Biochemist: The target is PTS sugar transporter subunit IIA from Pectinatus, possibly one domain of it.

Target sequence: MIYKKNFTSSVNIFMGLKSVDKVTAITQAGRYLVDGGFVKFDYIDSMVQRENLRSTYIGKGIAISHGMPGSEVFVHKTGICILQFPEGVDYEREKAYLVIGLAINPNDNNIFFSKLSDISEDSMLLKKLFITNDKHFFYSMFGQNFREKMK

Starting binder sequence: MSFFSFFKDIGLLVKIISLLKKLIKEKGPKLTFEEAFDIVYKKFPDGVSKEELYFILKEAVKFLEEKEKQ

This is the structural model for those sequences.
Amino acid sequence: MIYKKNFTSSVNIFMGLKSVDKVTAITQAGRYLVDGGFVKFDYIDSMVQRENLRSTYIGKGIAISHGMPGSEVFVHKTGICILQFPEGVDYEREKAYLVIGLAINPNDNNIFFSKLSDISEDSMLLKKLFITNDKHFFYSMFGQNFREKMK
Amino acid sequence: MSFFSFFKDIGLLVKIISLLKKLIKEKGPKLTFEEAFDIVYKKFPDGVSKEELYFILKEAVKFLEEKEKQ
């Protein structure tokens, strides 16, 4: 059983966050990745540098915050945190309502991108995800199941 | 291996996967890899090299095939 590589077990969702500036949101996502044991502290600065290079806003109210090329050395295991800002975080002339912190171990399954593409195609679902306070609903959209860490 | 070095633009990856899903649904089993490549490249001519697109498209097909087996 590959419980440590289960996509749904590595997703942490933080809802109802008060709006902050972009760099603070990215730093907060990075701290959640550190606290979850997914990355070394050094990854946070790499995430900020990556945003400064070229924005990680992907459209439709979503930003996927990740590190610079080569920052994989700071990644212990694949981890994903989803920060929901119902009032949005300013990304230049856009707003991100979901700021997703992403750490990828290159040997792990990447089902997250397929799930994200499905969600991004449904504008009504996205609008609900931006404002909902239902954590169970949120988890179901990204993997259907929340599973306890084994042992 | 440097996953982020190869996928310079994760937003582009997500968009390509989305487009590929639509193409497979519209054209079904008649869709060839070369046909998909040409269609996707025309949609993103300034955002990706042909080498990057070739790799991304091959990985996207793998993601879709693995999902269908679930």

Structures and outcomes here are all computed, not measured: each change in binding is read from how a structure prediction model rates that variant's interface. Starting from that binder as the parent sequence, what does K8S+I10D do? Position 8 is in the N-terminal loop, and position 10 is in helix 1.

Structural biologist: This variant is predicted to impair binding. In the parent sequence, I10 rests against the target's I64, H66 and F113, while K8 hydrogen-bonds to the target's R50 and R54 through its backbone. The model can't place either new side chain reliably. A likely reason is that aspartate brings a negative charge to a largely nonpolar patch.

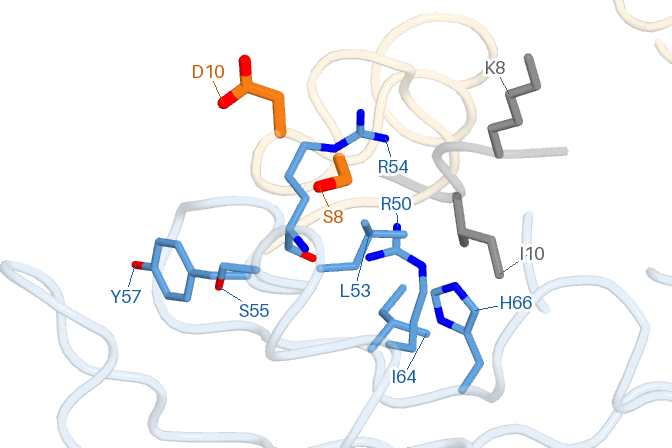
K8S+I10D laid onto the parent's pose, near target residues R50, R54, I64 and H66; old side chains are gray, new ones orange and the target's residues blue. Each close-up shows one of several predicted models, with close polar atoms joined by dashes; only those that persist from model to model count as bonds in the text.

Biochemist: The parent sequence is unchanged, then. What about V14Y+F63T, one mutation in helix 1 and the other in helix 3?

Structural biologist: Binding is again predicted to get worse. V14 sits against the target's L116 and S117, and F63 covers the target's N110. Neither replacement has a dependable position in the model. Tyrosine is much bulkier than valine and may not fit the same space, but the loss can't be divided between the two mutations.

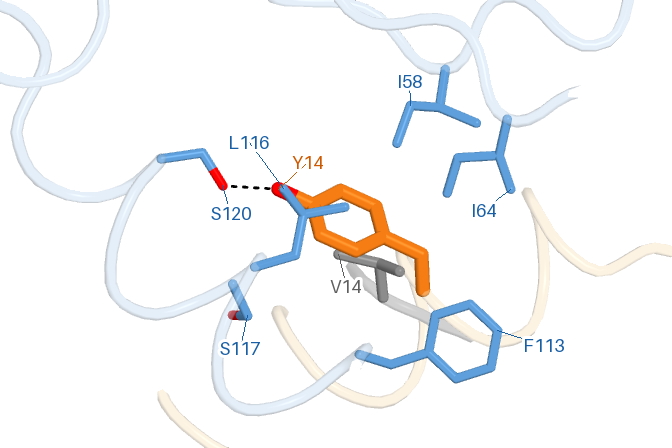
V14Y beside target residues I64, F113, L116 and S117.

Biochemist: Still on the starting design, consider S2T+I17V. Position 2 is in the loop, 17 in helix 1, and both changes are modest.

Structural biologist: Modest or not, they are predicted to impair binding. S2 hydrogen-bonds to the target's E72 and to the backbone of its G70, and I17 lies on the target's F113 and S117. The new contacts are unclear. Valine is smaller than isoleucine, so it may cover less of F113; threonine keeps the hydroxyl, and its part is unknown.

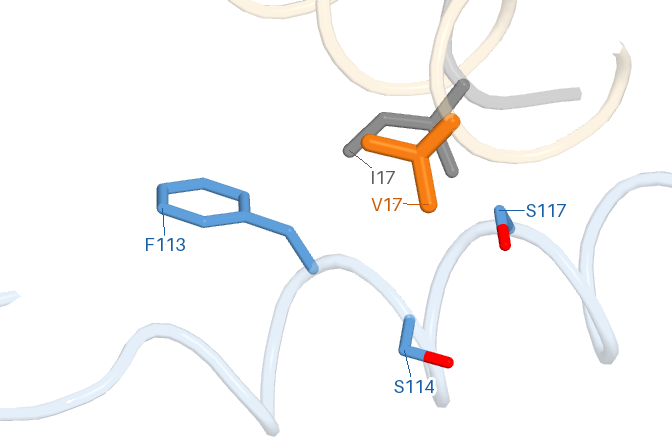
I17V next to target residues F113, S114 and S117.

Biochemist: Next is K21V+E66W, again on the starting design. K21 is in helix 1 and E66 in helix 3.

Structural biologist: The prediction is weaker binding. K21 forms a salt bridge with the target's D118 and hydrogen bonds to its S114 and S117. E66 only grazes the target's N109. Valine has neither charge nor hydrogen-bonding groups in its side chain, so it can't replace what lysine does, which probably accounts for some of the loss. Where the tryptophan goes is uncertain.

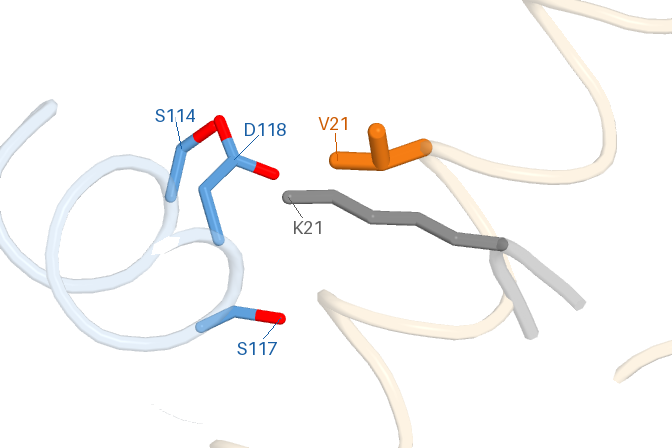
K21V facing target residues S114, S117 and D118.

Biochemist: Would a large aromatic at 21 do any better? Take F3W+K21F, with position 3 in the loop.

Structural biologist: No, this too is predicted to impair binding. Phenylalanine, like valine, can't form the salt bridge to the target's D118. F3 touches the target's I104 and hydrogen-bonds to E72 through its backbone; whether tryptophan keeps either contact can't be told from the model.

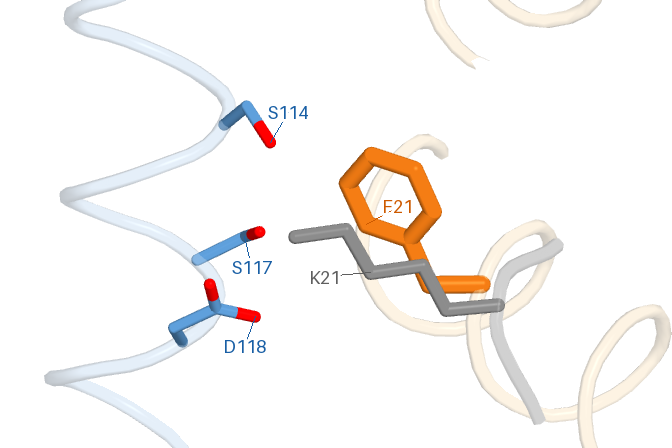
K21F laid onto the parent's pose, near target residues S114, S117 and D118.

Biochemist: So the starting design is still the parent sequence. How does I10L+L13F fare, with both mutations in helix 1?

Structural biologist: It is predicted to bind less well. I10 contacts the target's I64, H66 and F113, and L13 contacts F113 as well. Both replacements are hydrophobic, so lost polarity or charge can't be the cause. The new side chains aren't placed with confidence, and the contacts leave the result unexplained.

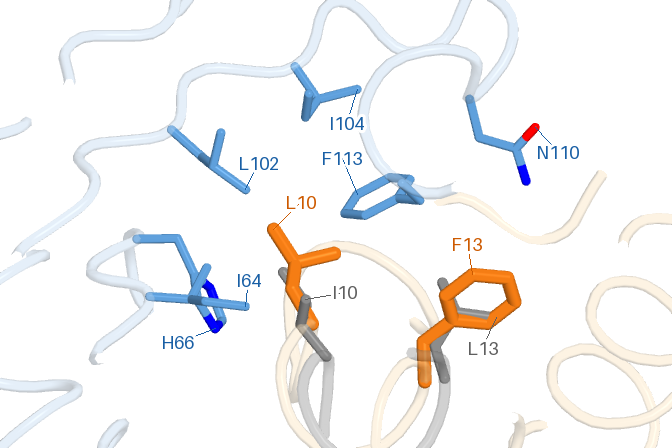
I10L+L13F near target residues I64, H66, L102 and F113.

Biochemist: The same two positions, then, but I10Y+L13I?

Structural biologist: This variant is predicted to improve binding, and it becomes the parent sequence. Y10 reaches the target's H66, L102, I104 and F113, and its backbone hydrogen-bonds to H66. I13 keeps the contact with F113. The binder also shifts: D9 gains a salt bridge with the target's R50, V14 gains I64 and F113, and F3 lets go of I104. Tyrosine's broad ring probably suits this mostly nonpolar patch, though the paired mutation and the shift share in the result.

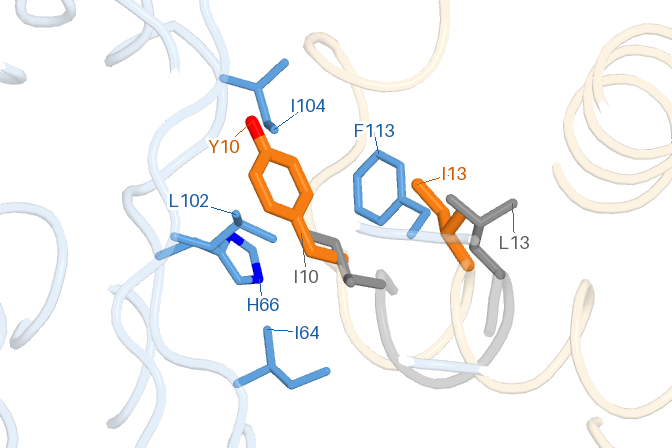
I10Y+L13I with target residues I64, H66, L102, I104 and F113.

Biochemist: On that new parent sequence, what happens with F4Y+G47Q, both in loops?

Structural biologist: Predicted binding is essentially unchanged, so the parent sequence stays. F4 now rests on the target's F113, and Y4 does the same; one aromatic ring stands in for another. G47 was only near the target's R54, and Q47 has no lasting contact. A salt bridge between the binder's K67 and the target's D118 disappears, with no visible penalty overall.

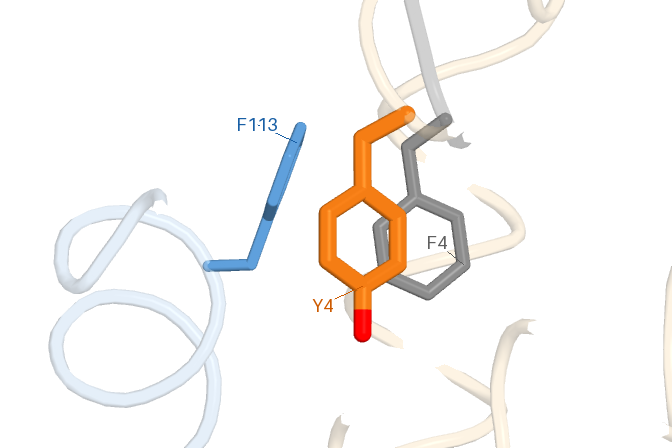
F4Y against target residue F113.

Biochemist: And if the ring at position 4 goes altogether? The variant is F4A+K22E, with position 22 in helix 1.

Structural biologist: Binding is predicted to be severely impaired. F4 had the target's F113 to lean on, and K22 had a salt bridge with the target's E121. Glutamate at 22 would set a negative charge facing another, while alanine gives up the ring. Either could plausibly hurt, and this variant can't say which matters more.

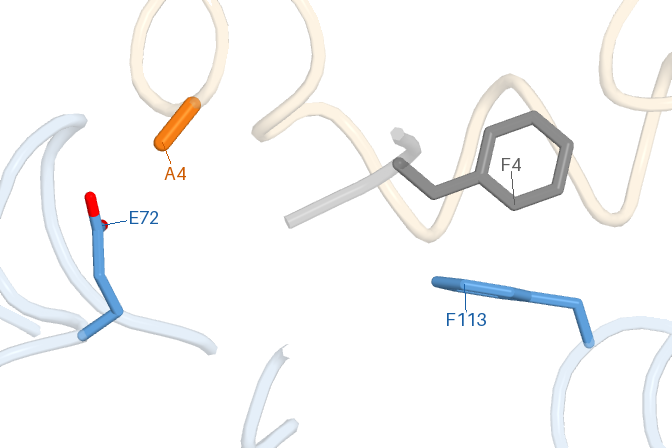
F4A laid onto the parent's pose, near target residues E72 and F113.

Biochemist: Now D9S+Y10D, at the junction of the loop and helix 1.

Structural biologist: This is another large predicted loss. D9 forms salt bridges with the target's R50 and R54, and Y10 covers H66, L102, I104 and F113. Serine has no charge to offer the arginines, and aspartate puts one where the surroundings are mostly nonpolar. The variant's own contacts can't be read reliably.

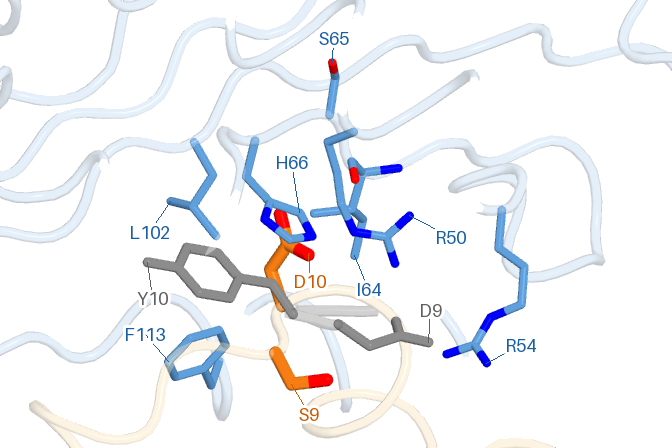
D9S+Y10D laid onto the parent's pose, near target residues R50, R54, H66 and F113.

Biochemist: A gentler pair in helix 1, on the same parent sequence: Y10F+V14L?

Structural biologist: It is predicted to impair binding, though less drastically. F10 still meets the target's H66, L102 and F113 and picks up I64, but it loses I104 and the backbone hydrogen bond to H66. L14 keeps F113, L116 and S117 but not I64. The binder shifts, and D9 loses its salt bridge with R50, K8 its contact with P69, and I13 its contact with F113. That broad rearrangement fits the weaker prediction, but neither mutation can be singled out.

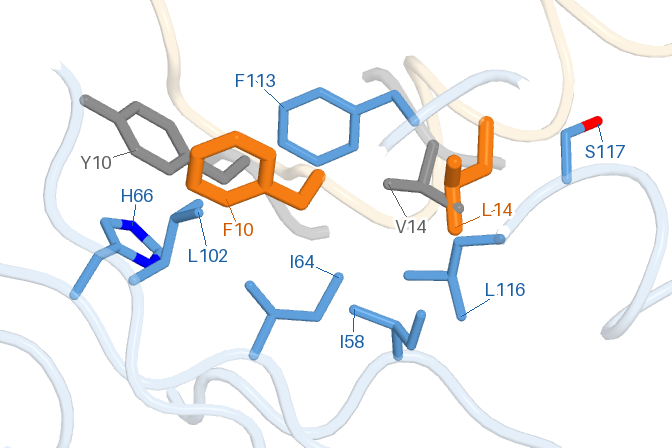
Y10F+V14L among target residues I64, H66, L102, F113 and L116.

Biochemist: What about F6S+V14F, one in the loop and one in helix 1?

Structural biologist: Binding is predicted to be much weaker. V14 touches the target's I64, F113, L116 and S117, while F6 has only slight contact with P69 and E72. Neither new residue settles into a trustworthy position. Phenylalanine may simply be too large for valine's place, though F6S could contribute.

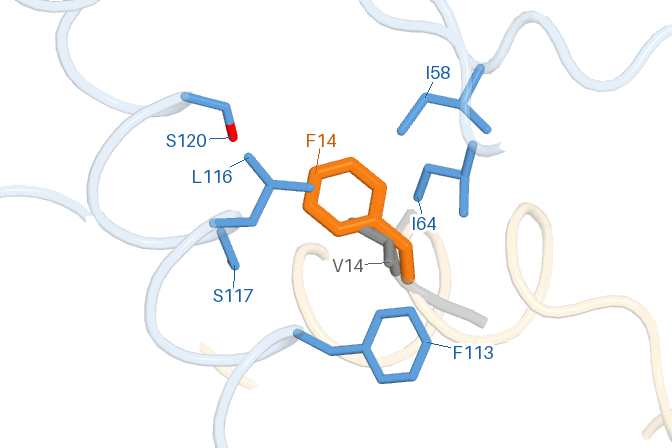
V14F near target residues I64, F113, L116 and S117.

Biochemist: Staying in the loop, consider S5A+F6T.

Structural biologist: This pair is predicted to improve binding greatly, and it is carried forward as the parent sequence. S5 was only brushing the target's E72 and P106; A5 settles against I104 and P106. T6 makes a firmer contact with E72 than F6 did. Losing serine's hydroxyl probably suits the nonpolar I104 and P106. The salt bridge from K67 to the target's D118 is lost, evidently at an affordable price in the prediction.

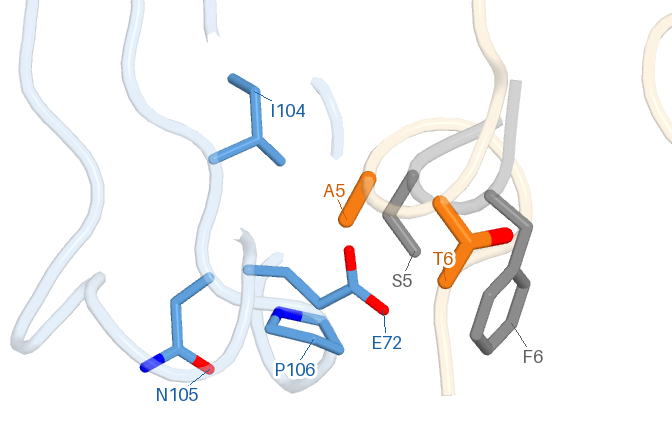
S5A+F6T with target residues E72, I104, N105 and P106.

Biochemist: With that as the parent sequence, try K8N+V14W.

Structural biologist: It is predicted to impair binding badly. K8 touches the target's P69 and hydrogen-bonds to R50 through its backbone; V14 has the same four target neighbors as before. The model gives no reliable view of N8 or W14. Tryptophan's bulk is a reasonable suspect, but K8N changed alongside it.

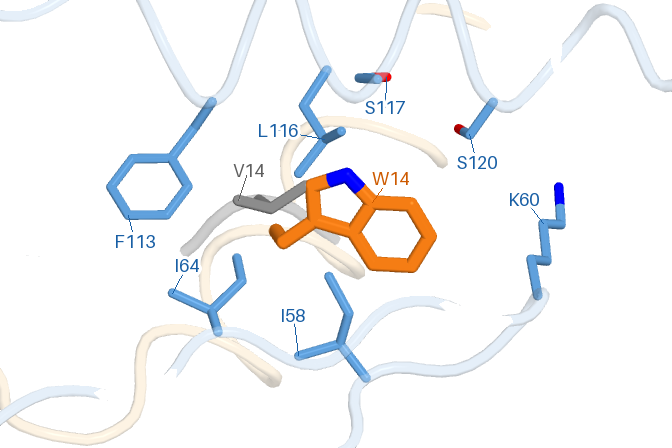
V14W near target residues I58, I64, F113 and L116.

Biochemist: Then I17F+K67E, in helix 1 and helix 3?

Structural biologist: Binding is predicted to improve, and this variant becomes the parent sequence. I17 met the target's F113 and S117; F17 meets F113 and S114. K67 had no stable contact left to lose, and E67 comes only loosely near S114. K22 loses its salt bridge with the target's E121. A ring against F113 is a plausible source of the gain, but K67E may contribute.

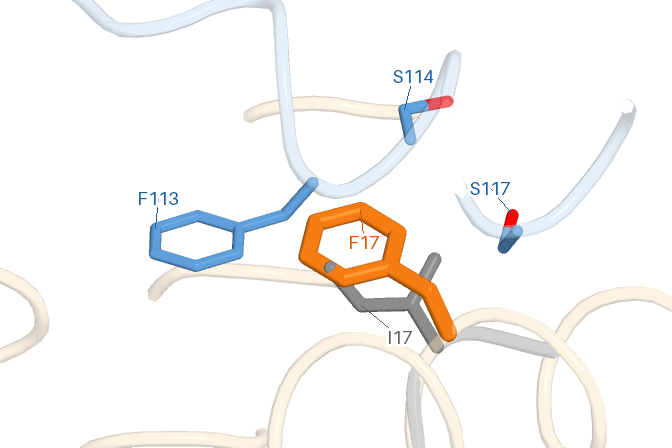
I17F beside target residues F113, S114 and S117.

Biochemist: Can position 5 take something big? The variant is A5Y+F63M, with position 63 in helix 3.

Structural biologist: Predicted binding drops sharply. Y5 keeps the target's P106 but trades I104 for E72, and T6 loses its own contact with E72. M63 moves from the target's I111 and S114 to N110. E67 gains a hydrogen bond to S114, which doesn't make up the difference. Tyrosine's size may be what displaces its neighbor, but F63M clouds the picture.

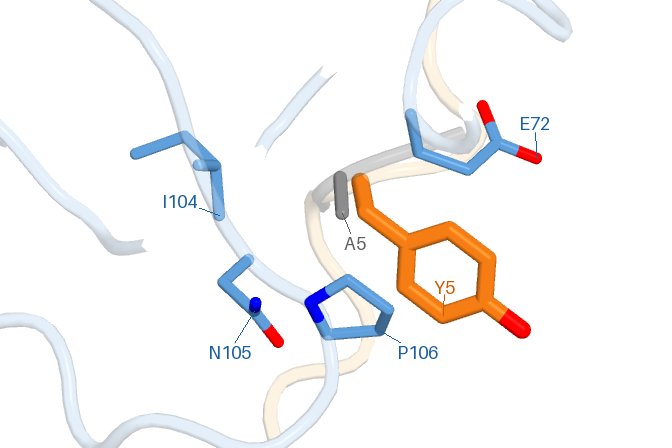
A5Y near target residues E72, I104, N105 and P106.

Biochemist: And M1F+F17E, in the loop and helix 1?

Structural biologist: This is predicted to impair binding strongly. E17 still touches the target's F113 and hydrogen-bonds to the backbone of S114, but a charged side chain is probably a poor partner for F113's ring. At the other end, M1 rested on the target's P106, and F1 is only loosely near it. The backbone hydrogen bond between S2 and P106 is lost too.

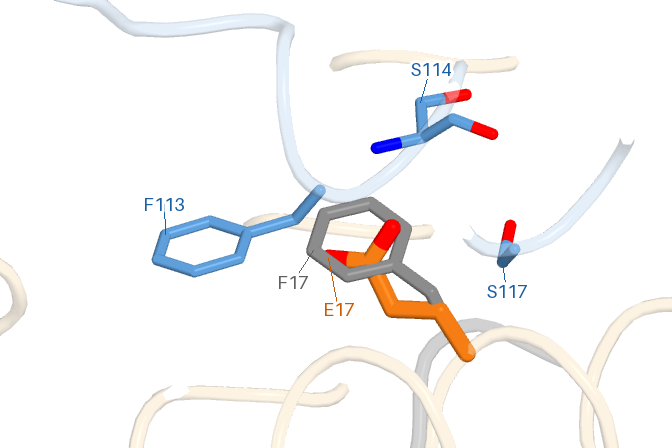
F17E with target residues F113, S114 and S117.

Biochemist: Finally, A5S+K8F, both in the loop.

Structural biologist: Binding is predicted to suffer heavily, so the parent sequence stands. Yet S5 keeps the target's I104 and P106, and F8 keeps its backbone hydrogen bond to R50 while spreading over R50, L53, R54 and P69. K22 even regains its salt bridge with E121. M1 loses P106 and T6 loses E72, but those losses hardly seem to explain so large a drop.

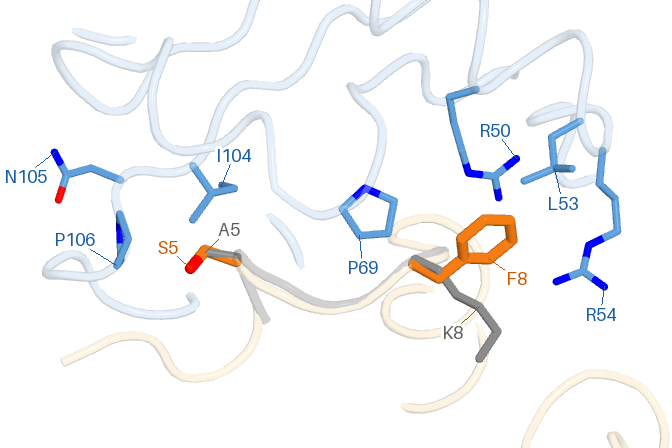
A5S+K8F near target residues R50, R54, P69, I104 and P106.

Biochemist: Which sequence comes out on top?

Structural biologist: The one carrying S5A, F6T, I10Y, L13I, I17F and K67E, which is predicted to bind far better than the starting design.

Final binder sequence: MSFFATFKDYGLIVKIFSLLKKLIKEKGPKLTFEEAFDIVYKKFPDGVSKEELYFILKEAVKFLEEEEKQ

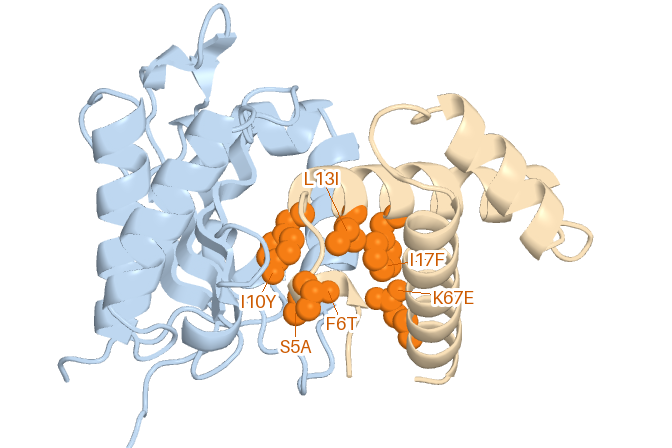
The whole final complex, with the target pale blue, the binder pale orange and the side chains that differ from the start as orange spheres.

Biochemist: What does this target want from a binder?

Structural biologist: The predictions favor a nonpolar, partly aromatic face on helix 1, centered on the target's F113. Tyrosine is the best residue seen at 10; aspartate fell short there twice, and leucine and phenylalanine once each. At 17, phenylalanine is favored over isoleucine, with valine and glutamate doing worse. Position 14 should stay valine, since leucine, phenylalanine, tyrosine and tryptophan all came with losses. At 4, keep an aromatic ring: tyrosine matches phenylalanine, and alanine came with a steep drop.

Charge belongs at the edges. Lysine at 21 suits the target's D118, and both uncharged replacements did worse. Aspartate at 9 suits R50 and R54, and lysine at 22 can pair with E121, so reversing its charge looks unwise. In the loop, alanine at 5 and threonine at 6 are favored as a pair, while tyrosine or serine at 5 came with large losses. Lysine at 8 is best left alone, though the contacts don't show why.

Every variant changes two positions at once, so these are preferences by position, not proof of what any single mutation does.